Scientist: What surface does the binder cover on this target, an amidohydrolase-related domain-containing protein?

Colleague: Mainly a helix near the target's C-terminus, charged at one end and more hydrophobic toward the other, along with some neighbouring loops. The structures and the changes in binding all come from computation rather than experiment.

Scientist: The target sequence is: MTDERWAQPAAMAIPPEGYHELERGRYGPVFPRTPACHGFSIIAKVKEGREDAVRAYGKQIEEAIAASPDVLAPLRLHYLRWILFDVGSGLHFQYQGIFDTDFDKYTEDAVRLFSATGITTVFTNLEGFPEDWKTNPDAFIAFVREHQVPSFLEYGEYPYVTADEIKKALRLKAAFSDMLDQMQ

The starting minibinder, with 91 residues, is: SNEKFIEALKKMVEIIRKLIEKVEKKMESASEPNKPHFQIILDILKEMLASTENLIKNPGGDSESWRRETVQVLINDSALLDIIEEILKLI

Here is the predicted structure of the unmutated complex.
């Protein structure tokens, strides 16, 4: 009974067609869409001598989060991970994000957010990053899109659950737990 | 078409508004220690209402992106409404 009730609005709206459509972005085709918890990876080579600058920017982000835990909330992120790794051709940077918005919207929002919160962006340390990025956001976005590495397998444990829903459910859980304590 | 999505959003708005009224009524008779917890539930419902109404007011020019967001919101609303209804049965 409860299963049928919770599915009615979604079933009435568009149960299957909305979940697996191919996404066409403003800048060309992107990977196949999942319903929520989308991931992308950006991989680019780090400019010679810039490893310390990249790590320092990561520390700035950690400090911003510690000071304001919701600072990245506008990006609708589940997880964010930055990785540095060596391969034969040199040091490389990987940006991994899992989020709930469209890929183009996430890219645009992230470019704005990281640009607004700092004098520079970590991407200035990457080979090929446009020198005019501050006055040319389309070039910034184009760089991001050019360095995306598409996935060929997507698995989400709860592919229909957004970060906003999780936050609300945790607020409800806390309120309910307190109500139960008072019933004793 | 977007018409079916807008119809579903409007039905969801009606459901959310009815539940807001139910929670407001329960909060009036709740013990003082429980009123802040009912307020949390009410705040969540109002946030859901605002997000759902915004999609009705701003149907996307890119129907694919708007449709994707609409499906996400309808699924999230439905799941949260089920949780809230179960909580209200127990208290």
């Amino acid at each position: 009974m409860t299963d049928e009730r919770w599915a009615q609005p979604a079933a009435m709206a568009i149960p299957p067609e909305g979940y697996h459509e191919l996404e066409r972005g403003r800048y060309g085709p992107v990977f196949p869409r999942t319903p929520a918890c989308h991931g992308f990876s950006i991989i680019a080579k780090v400019k010679e001598g810039r490893e310390d600058a990249v790590r320092a920017y990561g520390k700035q982000i950690e400090e911003a989060i510690a000071a304001s835990p919701d600072v990245l909330a506008p990006l609708r992120l589940h997880y964010l991970r930055w990785i540095l790794f060596d391969v034969g051709s040199g040091l490389h940077f990987q940006y991994q994000g899992i989020f709930d918005t469209d890929f183009d919207k996430y890219t645009e929002d992230a470019v704005r957010l990281f640009s607004a919160t700092g004098i520079t962006t970590v991407f200035t340390n990457l080979e090929g990053f446009p020198e005019d990025w501050k006055t040319n956001p389309d070039a910034f976005i184009a760089f991001v899109r050019e360095h995306q590495v598409p996935s060929f397998l997507e698995y989400g444990e709860y592919p229909y659950v957004t970060a906003d829903e999780i936050k609300k459910a945790l607020r409800l859980k806390a309120a309910f737990s307190d109500m139960l304590d008072q019933m004793q | 078409s977007n018409e079916k999505f807008i119809e579903a959003l409007k039905k969801m708005v009606e459901i959310i508004r009815k539940l807001i009224e139910k929670v407001e009524k329960k909060m009036e008779s709740a013990s003082e220690p429980n009123k802040p917890h009912f307020q949390i539930i009410l705040d969540i419902l109002k946030e859901m209402l605002a997000s759902t109404e915004n999609l009705i007011k701003n149907p996307g020019g890119d129907s694919e992106s708007w449709r994707r967001e609409t499906v996400q919101v309808l699924i999230n609303d439905s799941a949260l409404l089920d949780i809230i209804e179960e909580i209200l049965k127990l208290i």

What happens with Pro33Ser and Glu47Ala, both in the binder's second helix?

Colleague: Predicted affinity falls. Ser33 gains a hydrogen bond to target Gln182, but Glu47 forms salt bridges with target Lys168 and Arg171, and alanine only grazes the lysine. Losing the negative charge beside that basic patch probably outweighs the gain. The starting design remains the running best.

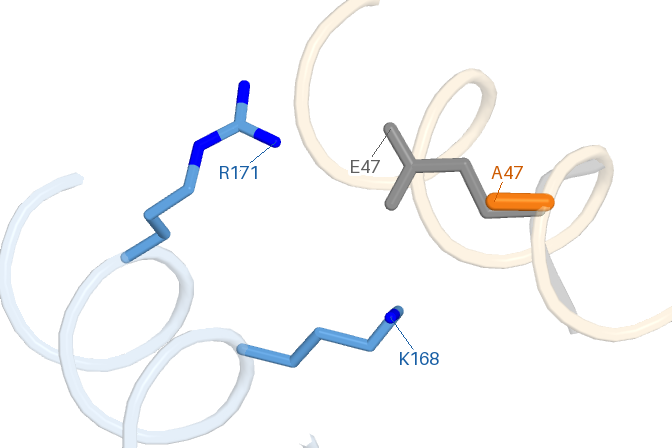
Glu47Ala is shown near target Lys168 and Arg171, with the old side chain gray, the new one orange and target residues blue. Dashes in these pictures mark polar contacts in a single prediction; the text counts only contacts that most of the models share.

Scientist: What about Arg68His, Val71Leu and Gln72Arg in the third helix?

Colleague: Predicted affinity is about the same, so they are not kept. The binder shifts, and the salt bridge to target Asp102 passes from position 68 to Arg72, while His68 hydrogen-bonds to that aspartate. Leu71 loses valine's contact with target Ile14 and Tyr19. Added packing along the second helix may compensate.

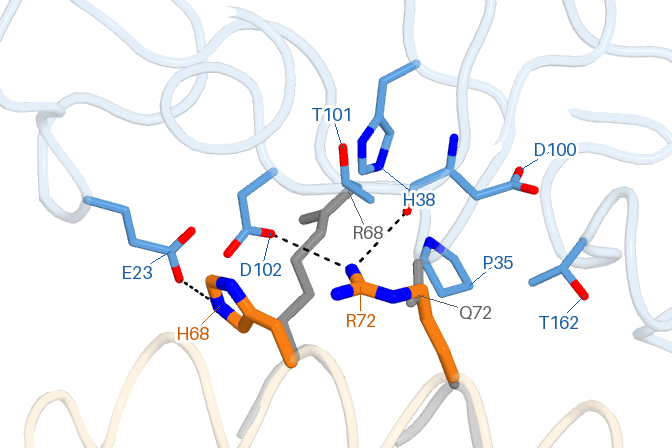
Gln72Arg and Arg68His appear with target Pro35, His38, Asp100 and Asp102.

Scientist: And Phe38Tyr in the second helix with Ile87Met in the third?

Colleague: Predicted affinity hardly moves, and the running best stands. Tyr38 still rests against target Met179, and Met87 against target Phe176. Both mutations preserve nonpolar surface facing hydrophobic partners, which plausibly explains the tolerance.

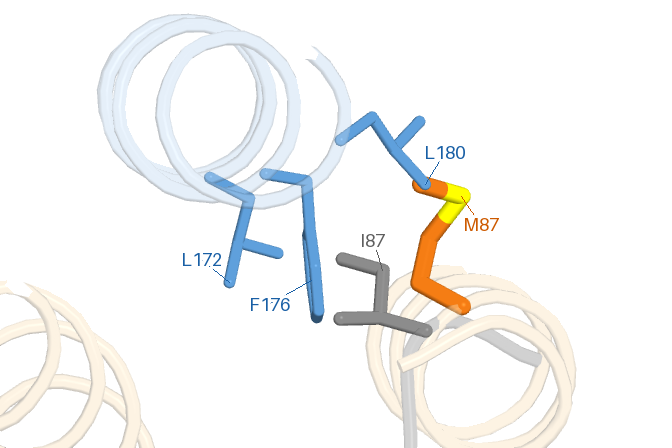
Ile87Met is drawn with target Leu172, Phe176 and Leu180.

Scientist: How does a candidate with His37Lys in the second helix and Ile75Tyr in the third fare?

Colleague: Its predicted affinity falls, so it is dropped. Lys37 keeps histidine's contacts with target Asp178 and Met179 and adds Ala175. Tyr75 stays against target Tyr160 and also reaches Pro9 and Ile14. These wider contacts don't explain the loss.

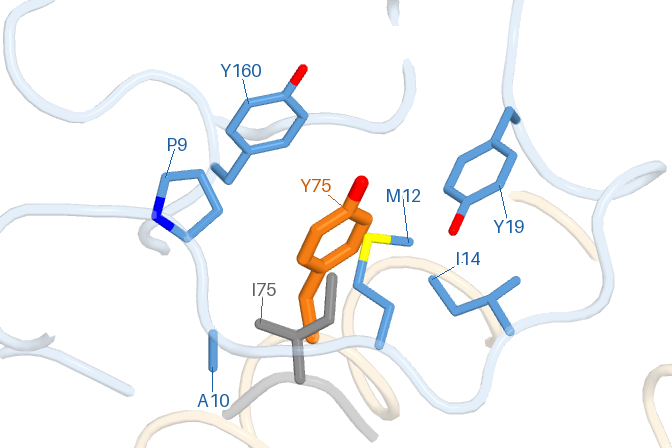
Ile75Tyr is shown among target Pro9, Ile14, Tyr19 and Tyr160.

Scientist: What do Ile44Trp and Glu47Tyr in the second helix do alongside Ser78Tyr in the third?

Colleague: Predicted affinity falls sharply, and the candidate is discarded. No reliable bound arrangement emerges, so the new contacts are unknown. In the running best, Ile44 nestles among target Lys168, Arg171 and Leu172, Glu47 pairs with the basic residues there, and Ser78 just brushes target Trp6. Large rings may crowd the interface, and Tyr47 also removes a complementary charge.

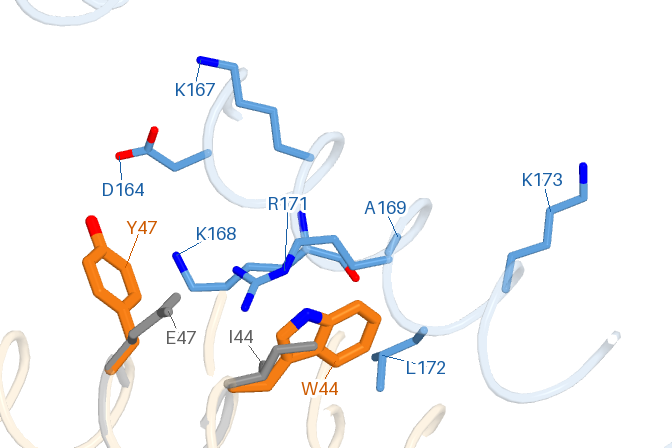
Ile44Trp and Glu47Tyr are overlaid on the earlier design's pose, near target Lys168, Arg171 and Leu172.

Scientist: What about Glu28Ala in the first helix and Asn34Met in the second?

Colleague: Predicted affinity rises, making this the running best. Asn34 only skims target Met179 and Gln182, whereas methionine's longer, nonpolar side chain settles against them. Position 28 has no lasting target contact in either form. Met34 is therefore the likelier contributor, though neither mutation is tested alone.

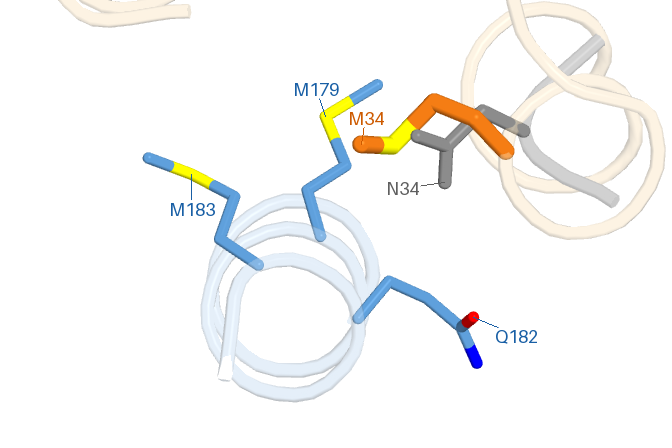
Asn34Met appears beside target Met179, Gln182 and Met183.

Scientist: On that background, what follows from Phe38His and, in the third helix, Leu80Phe?

Colleague: A large fall in predicted affinity, so neither stays. His38 still meets target Met179, and Phe80 keeps leucine's partners, target Glu165, Lys168 and Ala169. But the binder moves, its Glu47 losing the salt bridge to target Lys168 and its Gln72 the hydrogen bond to the backbone of target Asp100. Phenylalanine may be too bulky here, or histidine too polar against methionine.

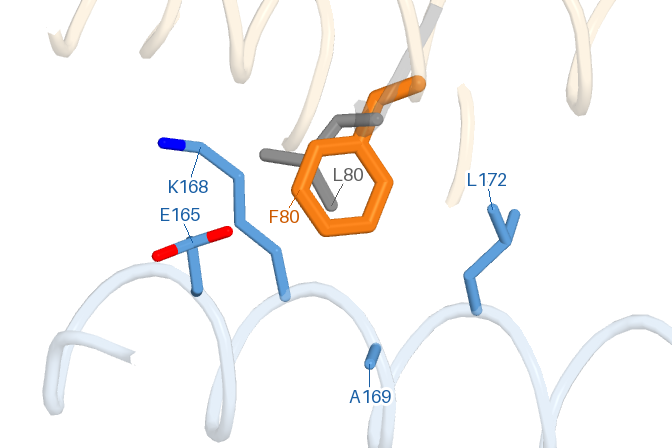
Leu80Phe is drawn with target Glu165, Lys168, Ala169 and Leu172.

Scientist: And Glu47Asp with Ser65Arg and Ile87Lys in the third helix?

Colleague: Predicted affinity stays roughly level, and the running best is unchanged. Where serine makes only faint contact, Arg65 forms salt bridges with target Asp102 and Glu108. However, the shorter Asp47 loses target Arg171 while keeping Lys168, and lies near the like charge of target Asp164. Lys87 retains target Phe176 but loses Leu172. The effects may cancel.

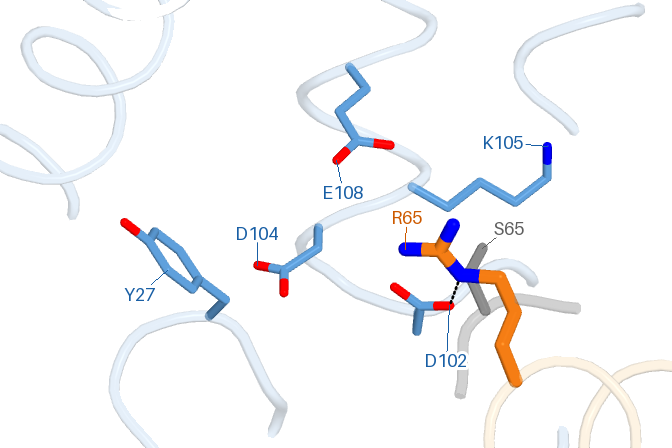
Ser65Arg is shown with target Asp102, Lys105 and Glu108.

Scientist: What comes of Glu69Gln and Ile83Leu, both in the third helix?

Colleague: There is little change in predicted affinity, so they are left behind. Neutral Gln69 gives up the salt bridge with target Arg76 and touches Lys105 instead. Leu83 keeps target Leu172 and adds Ala169, while binder Glu47 loses its bridge to target Lys168. Extra packing may offset the lost charge pairing.

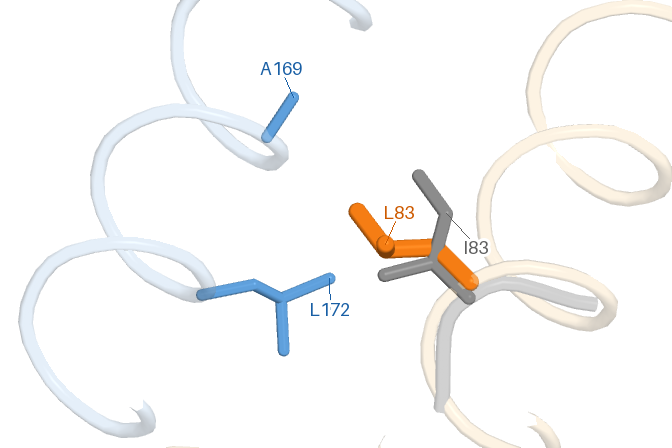
Ile83Leu appears next to target Ala169 and Leu172.

Scientist: How about Gln72Tyr and Ile83Phe in that same helix?

Colleague: Predicted affinity falls, and the pair is set aside. Tyr72 keeps glutamine's hydrogen bonds to the backbone of target Pro35 and Asp100 and also bonds to target His38. Phe83 remains on target Leu172. Elsewhere, binder Glu47 loses its bridge to target Lys168, and binder Leu90 leaves target Phe176. Accommodating the rings may compromise the wider fit.

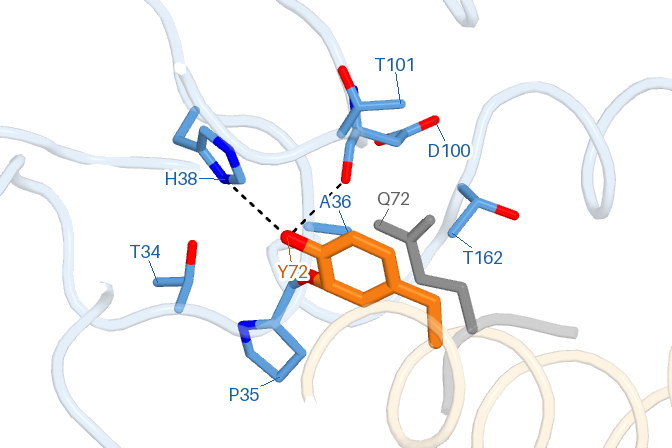
Gln72Tyr is shown among target Pro35, Ala36, His38, Asp100 and Thr162.

Scientist: What happens with Ile75Arg and Ile87Gly?

Colleague: Predicted affinity rises, and both join the running best. Ile75 has no persistent target contact by this stage, whereas Arg75 lies against target Tyr160, as arginine's flat, charged end often does with aromatic rings. Gly87 surrenders most of isoleucine's contact with target Leu172 and Phe176. Meanwhile binder Ile41 reaches target Leu172, and binder His37 and the Pro33 backbone hydrogen-bond to target Gln182. Removing bulk may let the second helix settle, but the mutations' contributions can't be separated.

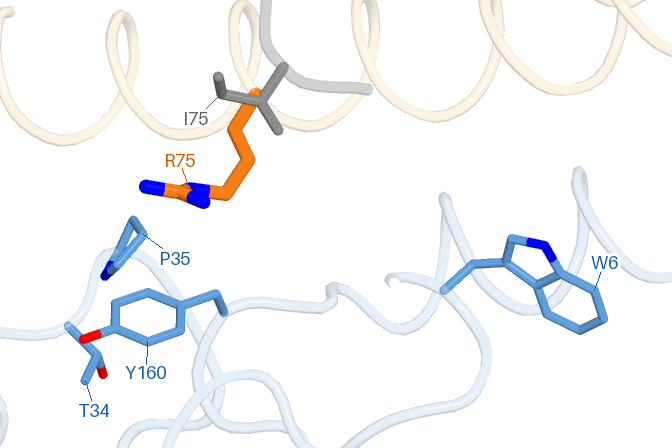
Ile75Arg is drawn with target Trp6, Thr34, Pro35 and Tyr160.

Scientist: From there, what do His37Thr, Gln72Tyr and Arg75Ile do?

Colleague: Predicted affinity falls steeply, so none is carried forward. Thr37 lacks histidine's hydrogen bond to target Gln182. Tyr72 bonds to the backbone of target Thr34, Pro35 and Ala36 but no longer to that of Asp100, and Ile75 touches target Ile14 instead of Tyr160. Binder Ser65 also loses its bond to target Asp102. Both candidates containing Tyr72 do worse, which casts suspicion on it without isolating it.

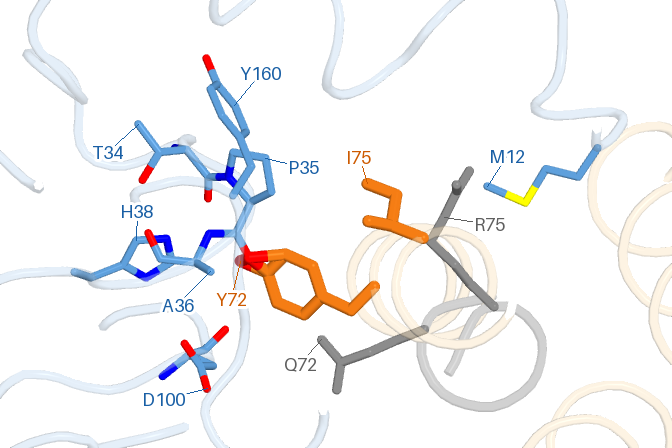
Gln72Tyr and Arg75Ile appear with target Thr34, Pro35, Ala36, Asp100 and Tyr160.

Scientist: And Ile41Leu and Ile44Tyr in the second helix, together with Ile83Leu?

Colleague: This candidate's predicted affinity falls a long way, and it is rejected. Leu41 adds target Met179 to its contacts, Leu83 adds target Phe176, and Tyr44 hydrogen-bonds to target Arg171. Yet the binder shifts, breaking the bridge from its Glu47 to target Arg171 and the bond from its Ser65 to target Asp102. As with tryptophan, a ring at position 44 may be too large.

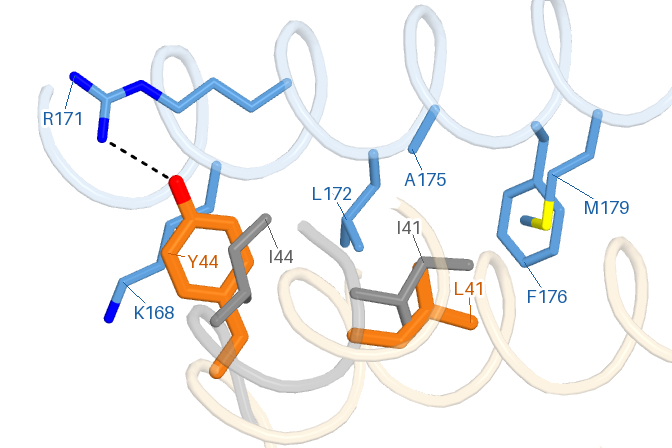
Ile41Leu and Ile44Tyr are shown along target Lys168, Arg171, Leu172, Phe176 and Met179.

Scientist: What about His37Asp with Asn76Asp in the third helix?

Colleague: Predicted affinity is essentially unchanged, so the running best stays. Asp37 preserves the hydrogen bond to target Gln182, and Asp76 the one to target Thr162. Each gains some packing but brings negative charge near a target acid, Asp178 and Glu165 respectively, which may cancel any benefit.

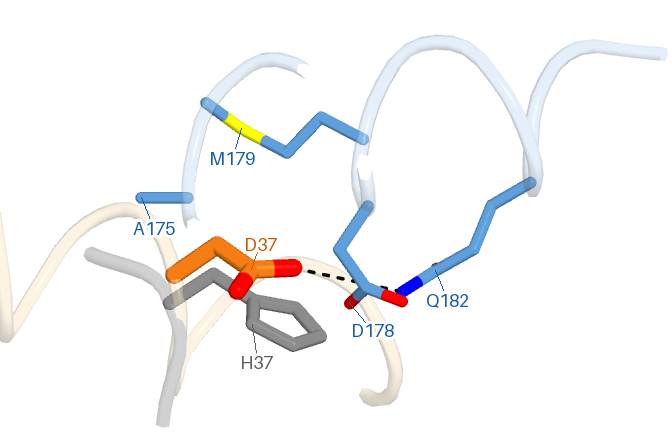
His37Asp is drawn with target Ala175, Asp178, Met179 and Gln182.

Scientist: And His37Asp with Ile44Val and, in the third helix, Ala79Ser?

Colleague: Predicted affinity rises, and this candidate becomes the running best. Ser79's hydroxyl hydrogen-bonds to target Glu165, which alanine scarcely reaches. The smaller Val44 keeps isoleucine's partners, and the binder repositions, bringing its Ile40 against target Arg171 and its Met48 against target Lys168. Asp37 makes the same contacts as in the previous candidate, so Val44 and Ser79 seem likelier sources of the gain, although neither is isolated.

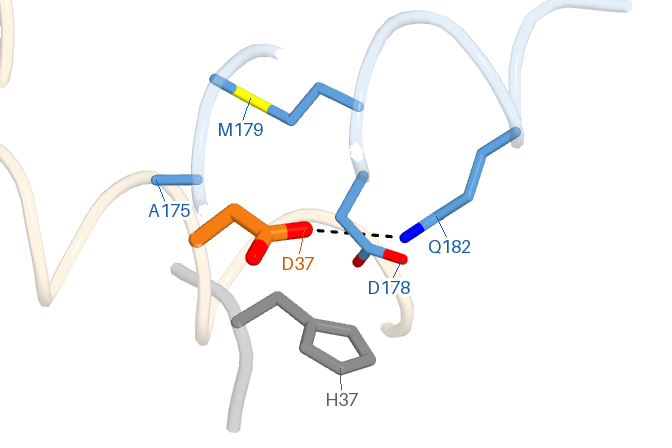
His37Asp appears in this candidate beside target Ala175, Asp178, Met179 and Gln182.

Scientist: What do Arg75Lys and Ile91Phe, at the binder's C-terminus, do together?

Colleague: Predicted affinity falls, and neither is adopted. Arg75 now only brushes target Arg33 and Tyr160, and lysine loses even that. Phe91 meets the same hydrophobic patch as isoleucine, target Phe176, Met179, Leu180 and Met183, but binder Met34 loses contact with that last methionine. The ring may disturb this shared patch, though Lys75 could also contribute.

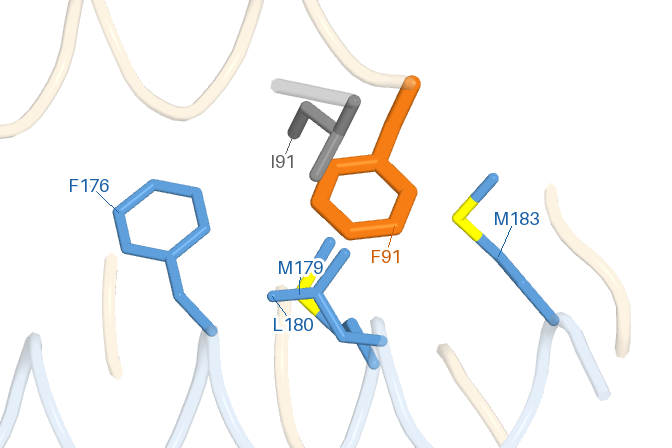
Ile91Phe is shown with target Phe176, Met179, Leu180 and Met183.

Scientist: Which design is best overall?

Colleague: The one carrying Glu28Ala, Asn34Met, His37Asp, Ile44Val, Ile75Arg, Ala79Ser and Ile87Gly. Its predicted affinity is far above the starting design's, and its interface is modelled with confidence.

Its sequence is: SNEKFIEALKKMVEIIRKLIEKVEKKMASASEPMKPDFQIILDVLKEMLASTENLIKNPGGDSESWRRETVQVLRNDSSLLDIIEEGLKLI

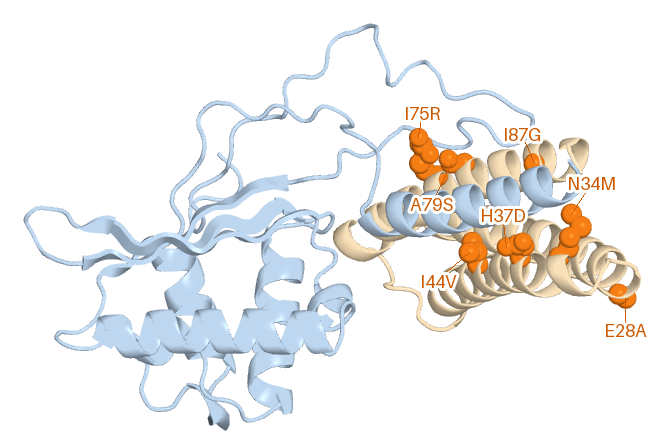
The whole final complex shows the target in pale blue and the binder in pale orange, with side chains that differ from the start as orange spheres.

Scientist: So what does this target want from a binder?

Colleague: The predictions favor nonpolar side chains along the target helix. Binder Met34, Phe38 and Ile91 gather around target Met179, binder Ile41, Val44, Ile83 and Ile84 cover target Leu172, and binder Leu80 lies over target Ala169.

Around that core they favor matched polar groups: binder Glu47 for target Lys168 and Arg171, and hydrogen bonds from binder Asp37, Ser65, Gln72, Asn76 and Ser79 to target Gln182, Asp102, the Asp100 backbone, Thr162 and Glu165, respectively. Arginine at binder position 75 is worth retaining, though its contacts don't show why, while position 87 needs no large side chain.

They argue against removing the acid at binder position 47, and against new aromatic rings at 44, 72, 75, 80, 83 and 91. Those rings always arrive with other mutations, so individual blame is uncertain, but every candidate carrying one has lower predicted affinity, even where the ring touches more of the target.